# Reshaping a minibinder against MutT, one mutant at a time

A glutamate stands out among the largely hydrophobic strand residues at one site on the DNA mismatch repair protein MutT from Bacillales. This protein is our target, and we begin with an 80-residue minibinder. All structures and effects on binding described here come from computation, with no experiment behind them.

Target sequence: MSIIVGTGAVVQDADGRVLLLLRGKDPEMNKWSIPGGKVDPYETSQNAIVREVEEETGLRVQIERLLCIDETIRPEQEQHLLSLIYLVQAVSGEPENREPQKHAQMRWFAANELPPAAEIASFSQQALTLAFKQTESPIQPS

Starting binder sequence: LNSNLSPAGRRAPRQNQEMLDLLAEIIDAAGLELDYEEGRRLIRLIKDFRVSGDPDAAHREYTEFGQQVLARAKREAAAR

The predicted pose of the binder on its target:
Amino acid sequence: MSIIVGTGAVVQDADGRVLLLLRGKDPEMNKWSIPGGKVDPYETSQNAIVREVEEETGLRVQIERLLCIDETIRPEQEQHLLSLIYLVQAVSGEPENREPQKHAQMRWFAANELPPAAEIASFSQQALTLAFKQTESPIQPS
Amino acid sequence: LNSNLSPAGRRAPRQNQEMLDLLAEIIDAAGLELDYEEGRRLIRLIKDFRVSGDPDAAHREYTEFGQQVLARAKREAAAR
């Protein structure tokens, strides 16, 4: 069994909305997902996610931090997919669905506009929860 | 695998972020050469941190192992 590395991005705009893509192919066709893809050989995950977001959406982004790590284990294919999911800010470019063969739609969502969880790809759900939380503990800002 | 949402991630957010950043650094340094058993152990140690009654000790165990893995990955990358 081998580890395959992927990346994903919660892309935020200045208003705190997130950019989602409606999947036009399996797996999870017809569910909303974050932009992302596999890391190319000899490419860092940070460079991969910046490249993937631009390729899919036309946006240039700046990475804020790694939000979470998602695992998908496929025993039948002897694969372990590890996805590094980054929080990123859109800094320039005009949003455009650049891969319409893969994504039926591209759309910005505020927290109160998110599709139902059943319509969100499973690998995106935790990242979106994290992206919209403001404070989950009594830790004081300093 | 999301330690940010766990009780330990809420109690020790700096340690949680440090663990995630180190894993990303290891993966980026190792690339296609990432050892499967070492990768599994790193992920397991993050999961142990999530439920640990002693998060400082869990974080230390992870960091000590992760820094050894990172150092070797950097040496091997430089040799290529």

Every replacement is made in the binder. Each mutant is built from, and compared with, the best design so far, called the baseline.

## 1. p.Asp28Leu

Asp28, in binder helix 1, rests against target Thr44 and Ser45 and hydrogen-bonds to Gln46 and to both the backbone and side chain of Ser45. The leucine mutant is predicted to be a far worse binder than the baseline. It has no reliable bound position, probably because leucine cannot supply those hydrogen bonds.

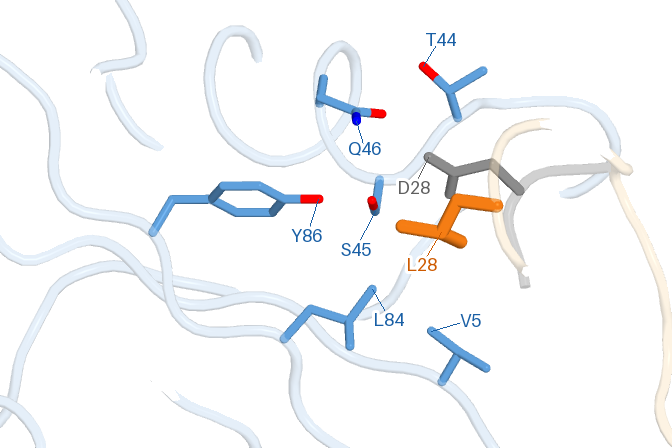
The p.Asp28Leu mutant is overlaid on the earlier pose, with the old side chain gray, the new one orange and target residues, including Thr44, Ser45 and Gln46, blue. Dashes in these pictures mark polar contacts in a single prediction; some don't hold up in repeat predictions, and the text doesn't count them.

## 2. p.Asn2Leu and p.Gly39Met

Binder loop residue Asn2 lies against target Cys68 and Leu130, while Gly39 in binder helix 2 grazes target Ile3. The computed binding verdict on this pair is strongly unfavorable. No convincing complex emerges. Methionine may crowd a space that suits glycine, but neither replacement is tested alone.

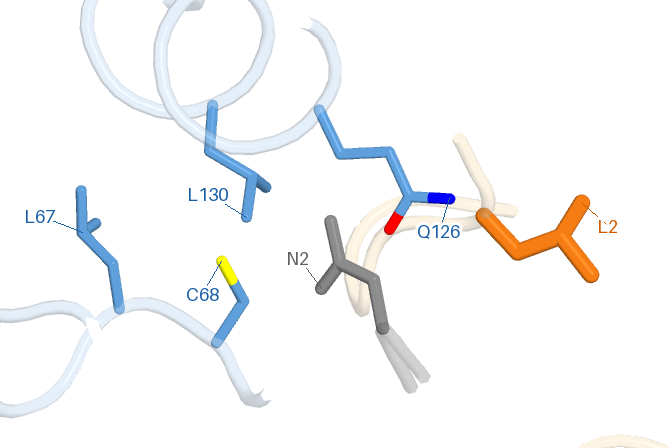
The p.Asn2Leu replacement is overlaid on the earlier pose near target Cys68 and Leu130.

## 3. p.Asp28Ile

Binder Asp28, the hydrogen-bonding partner of target Ser45 and Gln46, now becomes a beta-branched hydrophobic residue. In this model, the replacement appears to leave the binder far worse at binding. Its placement is again uncertain. Two nonpolar shapes fare alike, which suggests that this patch needs a polar partner.

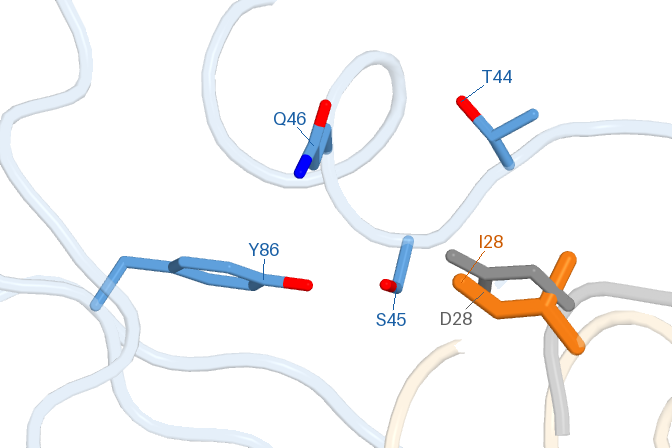
The p.Asp28Ile replacement is shown with target Thr44, Ser45, Gln46 and Tyr86.

## 4. p.Asn2His and p.Lys47Tyr

Binder Asn2 touches target Cys68 and Leu130, and Lys47 in binder helix 2 forms a salt bridge with the target's glutamate, Glu71. What these replacements produce is much weaker predicted binding. The mutant finds no dependable pose. Losing the charge pair is a plausible cause, although the histidine may contribute.

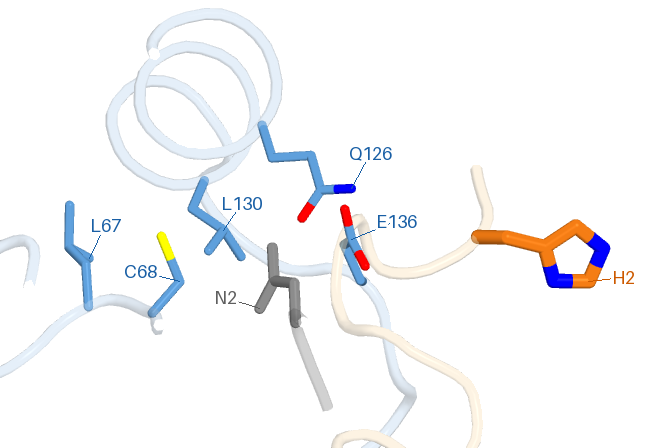
The p.Asn2His replacement is overlaid on the earlier pose near target Cys68, Leu130 and Glu136.

## 5. p.Asp28Thr and p.Lys47Tyr

This mutant alters both the binder's hydrogen-bonding aspartate beside target Ser45 and its lysine opposite target Glu71. Judged against the baseline, its modelled hold is far looser. No contacts can be assigned with confidence. Threonine's hydroxyl may be a poor substitute for a carboxylate, but tyrosine's lack of positive charge could also account for the loss.

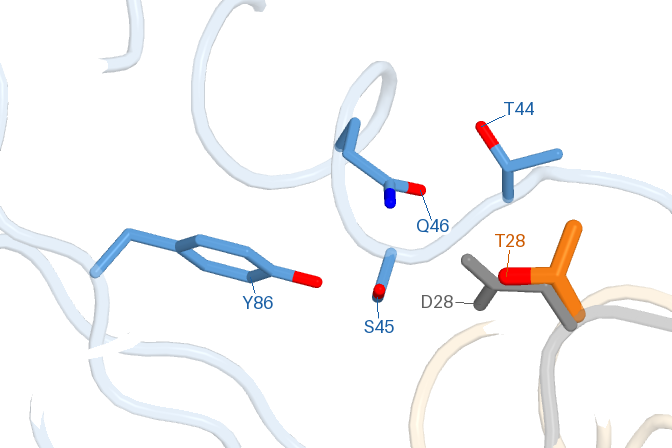
The p.Asp28Thr replacement is overlaid on the earlier pose beside target Thr44, Ser45 and Gln46.

## 6. p.Asn16Gln

Asn16, in binder helix 1, has no lasting contact with the target, and glutamine lengthens it by one methylene. This mutant is predicted to be a better binder and becomes the baseline.

Gln16 makes no lasting contact either. The pose shifts, and binder Leu1 and Leu5 let go of target Ile69 and Leu130, respectively. These changes do not explain the gain.

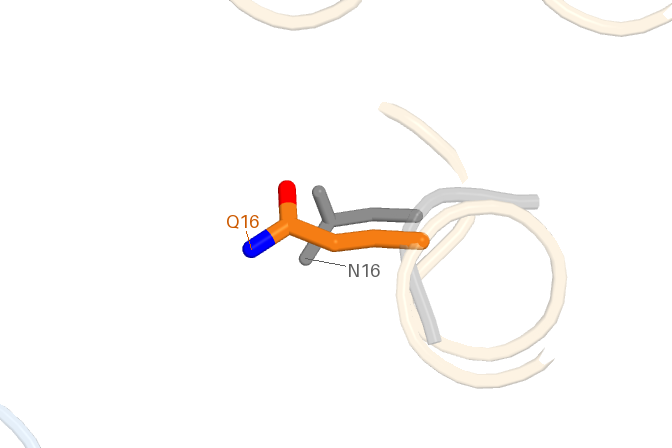
The p.Asn16Gln replacement is shown with no target residue near enough to draw.

## 7. p.Phe65Tyr

Phe65, in binder helix 3, does not consistently touch the target, and here it gains a hydroxyl. The predicted verdict is neutral, so the baseline stays. Tyrosine also finds no steady partner on the target, which probably explains the indifference.

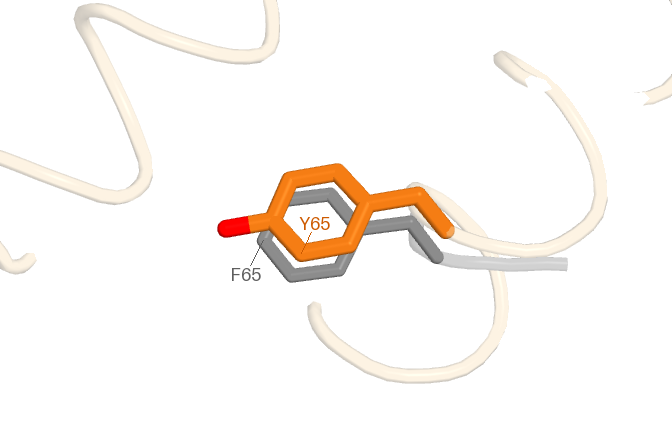
The p.Phe65Tyr replacement appears without any nearby target residue.

## 8. p.Asp21Pro

Asp21 sits within binder helix 1 and only brushes target Leu66. In this model, proline appears to leave the binder much worse at binding. No trustworthy pose remains. Proline lacks a backbone amide hydrogen and likely distorts a helix that carries several interface residues.

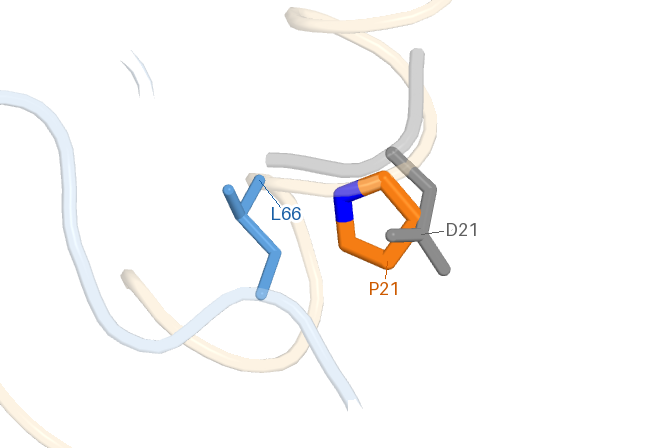
The p.Asp21Pro replacement is shown beside target Leu66.

## 9. p.Leu20Phe and p.Lys47Gln

Leu20, in binder helix 1, leans on target Leu66, while binder Lys47 pairs with target Glu71. Together, the replacements produce far weaker computed binding. The bound arrangement becomes uncertain. Every mutant so far that removes Lys47 fares badly, consistent with a valuable salt bridge, but each carries a second change, here a bulkier ring.

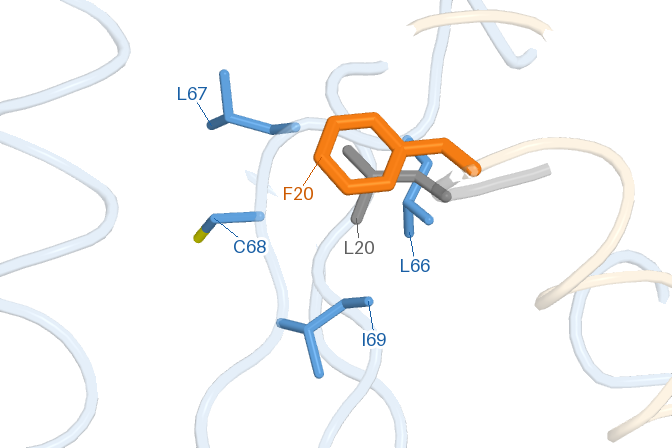
The p.Leu20Phe replacement is shown with target Leu66, Leu67, Cys68 and Ile69.

## 10. p.Leu32Gly and p.Glu33Lys

Binder loop residue Leu32 touches target Pro41, and Glu33, in the binder's strand, has no steady target partner. Against the baseline, the mutant's predicted hold is firmer, and both replacements are carried forward.

Binder Gly32 skims target Val5, Val39 and Glu43, while binder Lys33 has no stable contact. Nearby, binder Gly31 gains a backbone hydrogen bond with target Tyr42, and binder Leu34 settles against target Ile3. Glycine may let the loop fit more closely, though the credit belongs to the pair.

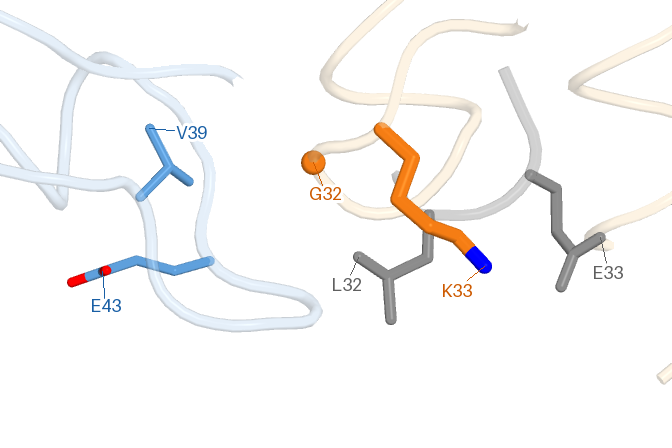
The p.Leu32Gly and p.Glu33Lys replacements appear near target Val39 and Glu43, with the old binder overlaid on the new pose.

## 11. p.Pro13Met

Pro13, in binder helix 1, makes no persistent target contact. The methionine mutant is predicted to bind about as well as the baseline and is not kept. Methionine gains no persistent contact, so its longer side chain seems to add little.

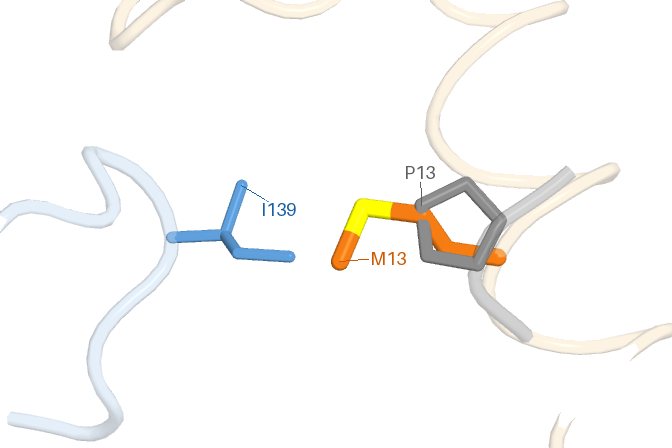
The p.Pro13Met replacement is shown with target Ile139.

## 12. p.Gln17Ile and p.Tyr36Trp

Gln17, in binder helix 1, lies against target Arg65 and hydrogen-bonds to the backbone of target Leu66. Tyr36, in binder helix 2, contacts target Met1, Ile3 and His80. Looking at both replacements, the computed verdict is strongly unfavorable.

Binder Trp36 keeps those three partners and adds a backbone hydrogen bond with target Met1, whereas binder Ile17 disengages. That points toward the lost glutamine hydrogen bond, without clearing the tryptophan.

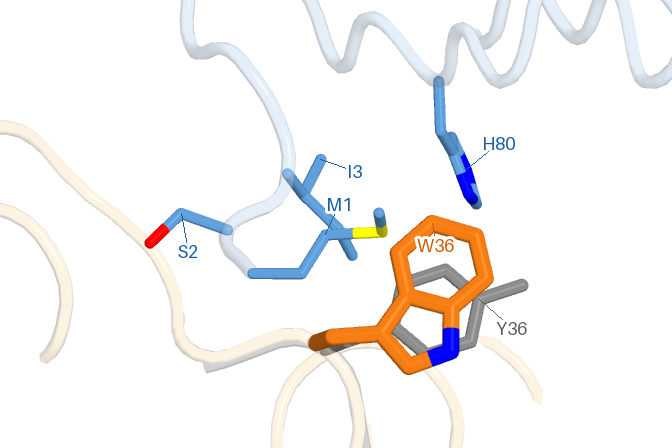
The p.Tyr36Trp replacement is shown with target Met1, Ser2, Ile3 and His80.

## 13. p.Leu20Tyr and p.Arg40Tyr

Binder Leu20 contacts target Leu66, and Arg40 in binder helix 2 just reaches target Ile3 and His80. In this model, the two tyrosines appear to leave the binder worse at binding.

Binder Tyr20 spreads across target Leu66, Cys68 and Ile69, while binder Tyr40 stays peripheral. Broader contact is thus no guarantee of improvement. An aromatic ring may fit position 20 poorly, although both rings tried there come with another replacement.

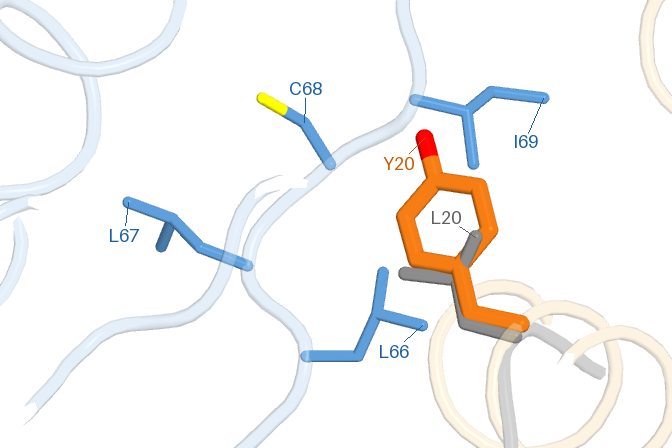
The p.Leu20Tyr replacement is shown against target Leu66, Cys68 and Ile69.

## 14. p.Gly31Val and p.Tyr36Phe

Binder loop residue Gly31 shares a backbone hydrogen bond with target Tyr42, and binder Tyr36 meets target Met1, Ile3 and His80. What this pair produces is weaker predicted binding.

Binder Val31 touches target Tyr42 without the hydrogen bond, and binder Phe36 trades target His80 for Ser2. The pose shifts, gaining some contacts but losing packing against target Arg65, Leu66 and Glu71. A stiffer loop or the missing hydroxyl could be responsible.

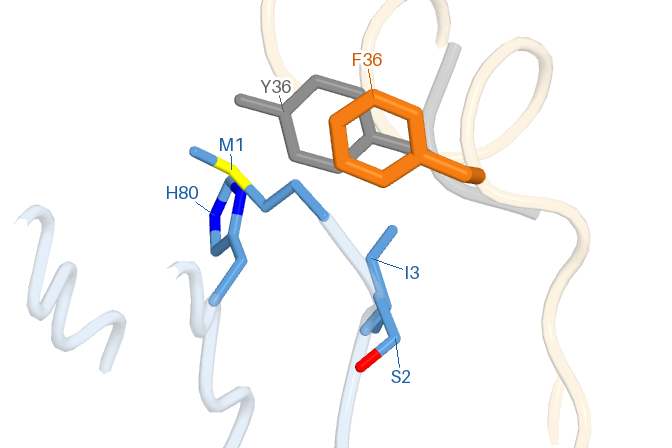
The p.Tyr36Phe replacement is shown with target Met1, Ser2, Ile3 and His80.

## 15. p.Asn2Ser and p.Ala29Val

In the current baseline, neither binder Asn2 nor Ala29 in helix 1 steadily engages the target. The mutant's modelled hold is about as firm as before, and the baseline stands. Neither new residue engages either, suggesting that both positions have little role in this pose.

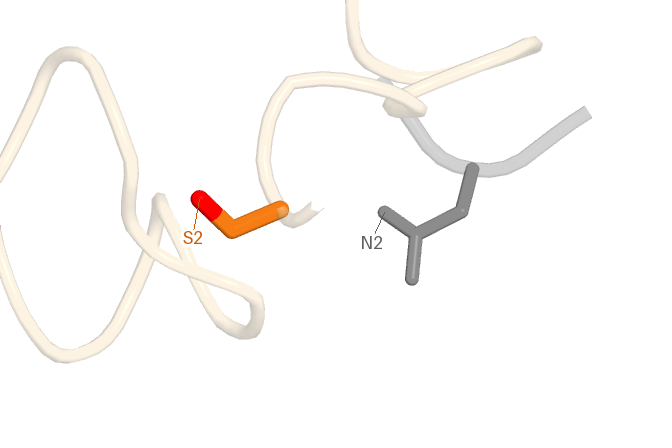
The p.Asn2Ser replacement is shown with the old binder overlaid on the new pose and no target residue nearby.

## 16. p.Asn4Leu

Binder loop residue Asn4 hydrogen-bonds to the backbone of target Leu67 in the starting design, but has no regular partner by now. The leucine mutant is predicted to be about as good a binder as the baseline, which is retained. Leucine also stays unpaired, so this end of the binder probably contributes little now.

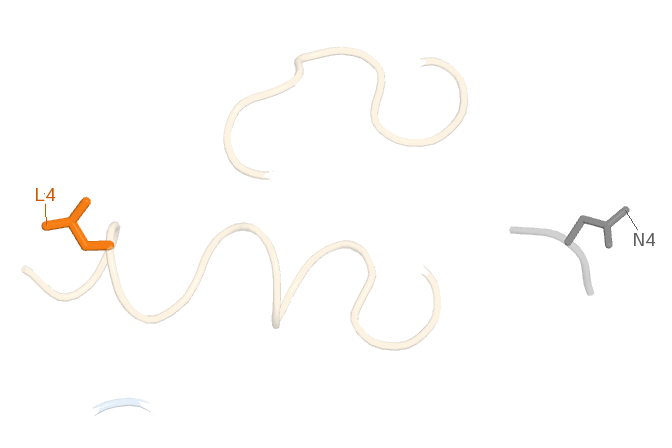
The p.Asn4Leu replacement is shown with the old binder overlaid on the new pose and no target residue in range.

## 17. p.Ile27Ala and p.Pro55Lys

Ile27, in binder helix 1, presses against target Val5 and Leu84, while Pro55 in binder helix 3 lacks a steady target contact. The computed binding verdict is favorable, and both replacements enter the baseline.

Binder Ala27 keeps only target Val5, and binder Lys55 finds no steady partner. Elsewhere, binder Gly32 gains a backbone hydrogen bond with target Val5, and binder Leu23 and Lys33 reach target Leu82 and Ile4, respectively. Binder Gly31 loses its bond to target Tyr42, and binder Leu34 its packing against target Ile3. The smaller alanine may let the binder settle along the target strand, although an effect of Lys55 cannot be excluded.

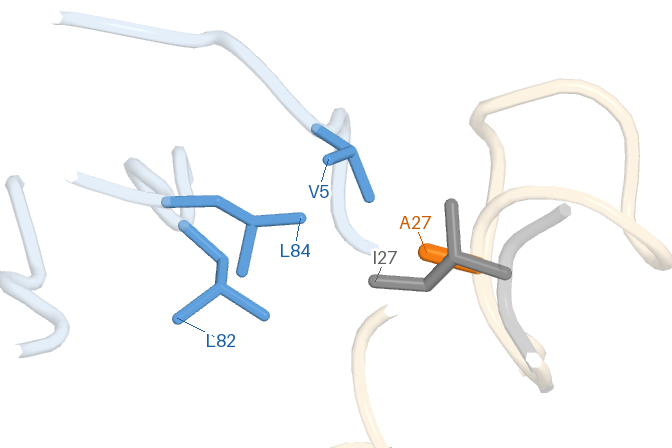
The p.Ile27Ala replacement is shown with target Val5, Leu82 and Leu84.

## 18. p.Asp21Val and p.Ile43Met

Binder Asp21 lightly touches target Leu66, and Ile43 in binder helix 2 nestles against target Ile69, Glu71 and Leu82. In this model, the replacements appear to leave the binder worse at binding.

Both positions keep their partners, while binder Leu20 gains target Ile69 and binder Leu34 loses target Val5. These small rearrangements give no clear explanation.

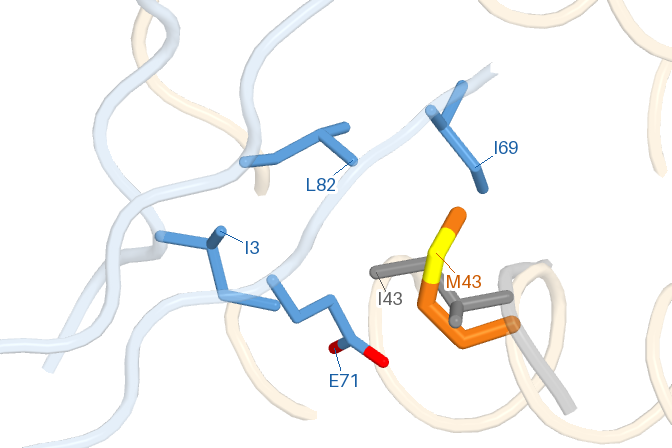
The p.Ile43Met replacement is shown with target Ile3, Ile69, Glu71 and Leu82.

## 19. p.Ala27Leu and p.Leu34Lys

Binder Ala27 and strand residue Leu34 both touch target Val5, and Leu34 also shares a backbone hydrogen bond with target Ile3. Judged against the baseline, the mutant's predicted hold is far looser. No well-defined complex results. Lysine brings charge to a hydrophobic surface and leucine restores bulk at position 27, and either could upset the strand pairing.

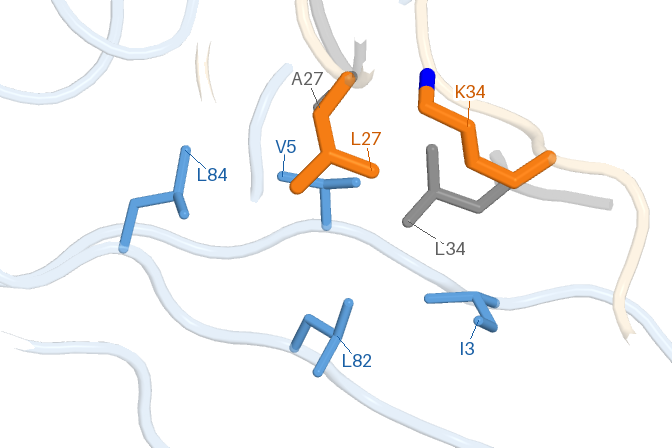
The p.Leu34Lys and p.Ala27Leu replacements are shown with target Ile3, Val5, Leu82 and Leu84.

## What this target wants from a binder

The best design is mutant 17, which carries p.Asn16Gln, p.Ile27Ala, p.Leu32Gly, p.Glu33Lys and p.Pro55Lys. It is predicted to bind far better than the starting design, with a confidently modelled interface.

Final binder sequence: LNSNLSPAGRRAPRQQQEMLDLLAEIADAAGGKLDYEEGRRLIRLIKDFRVSGDKDAAHREYTEFGQQVLARAKREAAAR

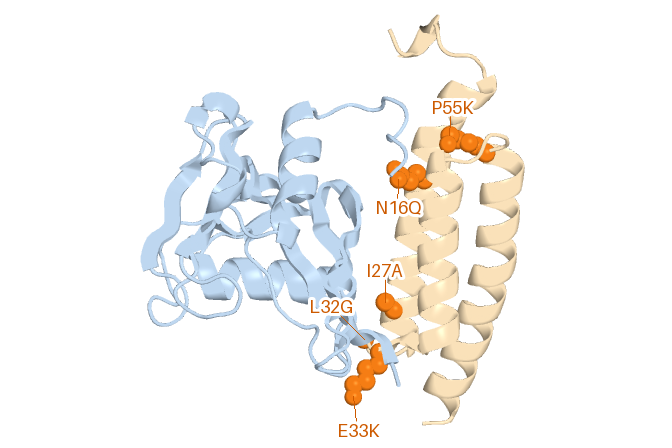
The final complex shows the target in pale blue and the binder in pale orange, with side chains that differ from the start as orange spheres.

The predictions favor polar anchors around a hydrophobic center. The clearest is binder Asp28, which hydrogen-bonds to target Ser45. They also favor a positive charge at binder position 47 opposite target Glu71, and a glutamine at position 17 for the backbone of target Leu66, although that evidence comes from paired replacements.

Between these anchors, the favored binder side chains are aliphatic: Leu20 on target Leu66, Leu23 and Ile43 on target Ile69 and Leu82, and Leu34 on target Val5. Binder Tyr36 adds an aromatic surface against the target's first residues and His80. Small residues at binder positions 27 and 32 accompany backbone pairing with target Ile3 and Val5.

The predictions argue most directly against a hydrophobic residue at binder position 28 or a proline at 21. More tentatively, they discourage aromatic rings at 20, bulk at 27, charge at 34 and loss of charge at 47.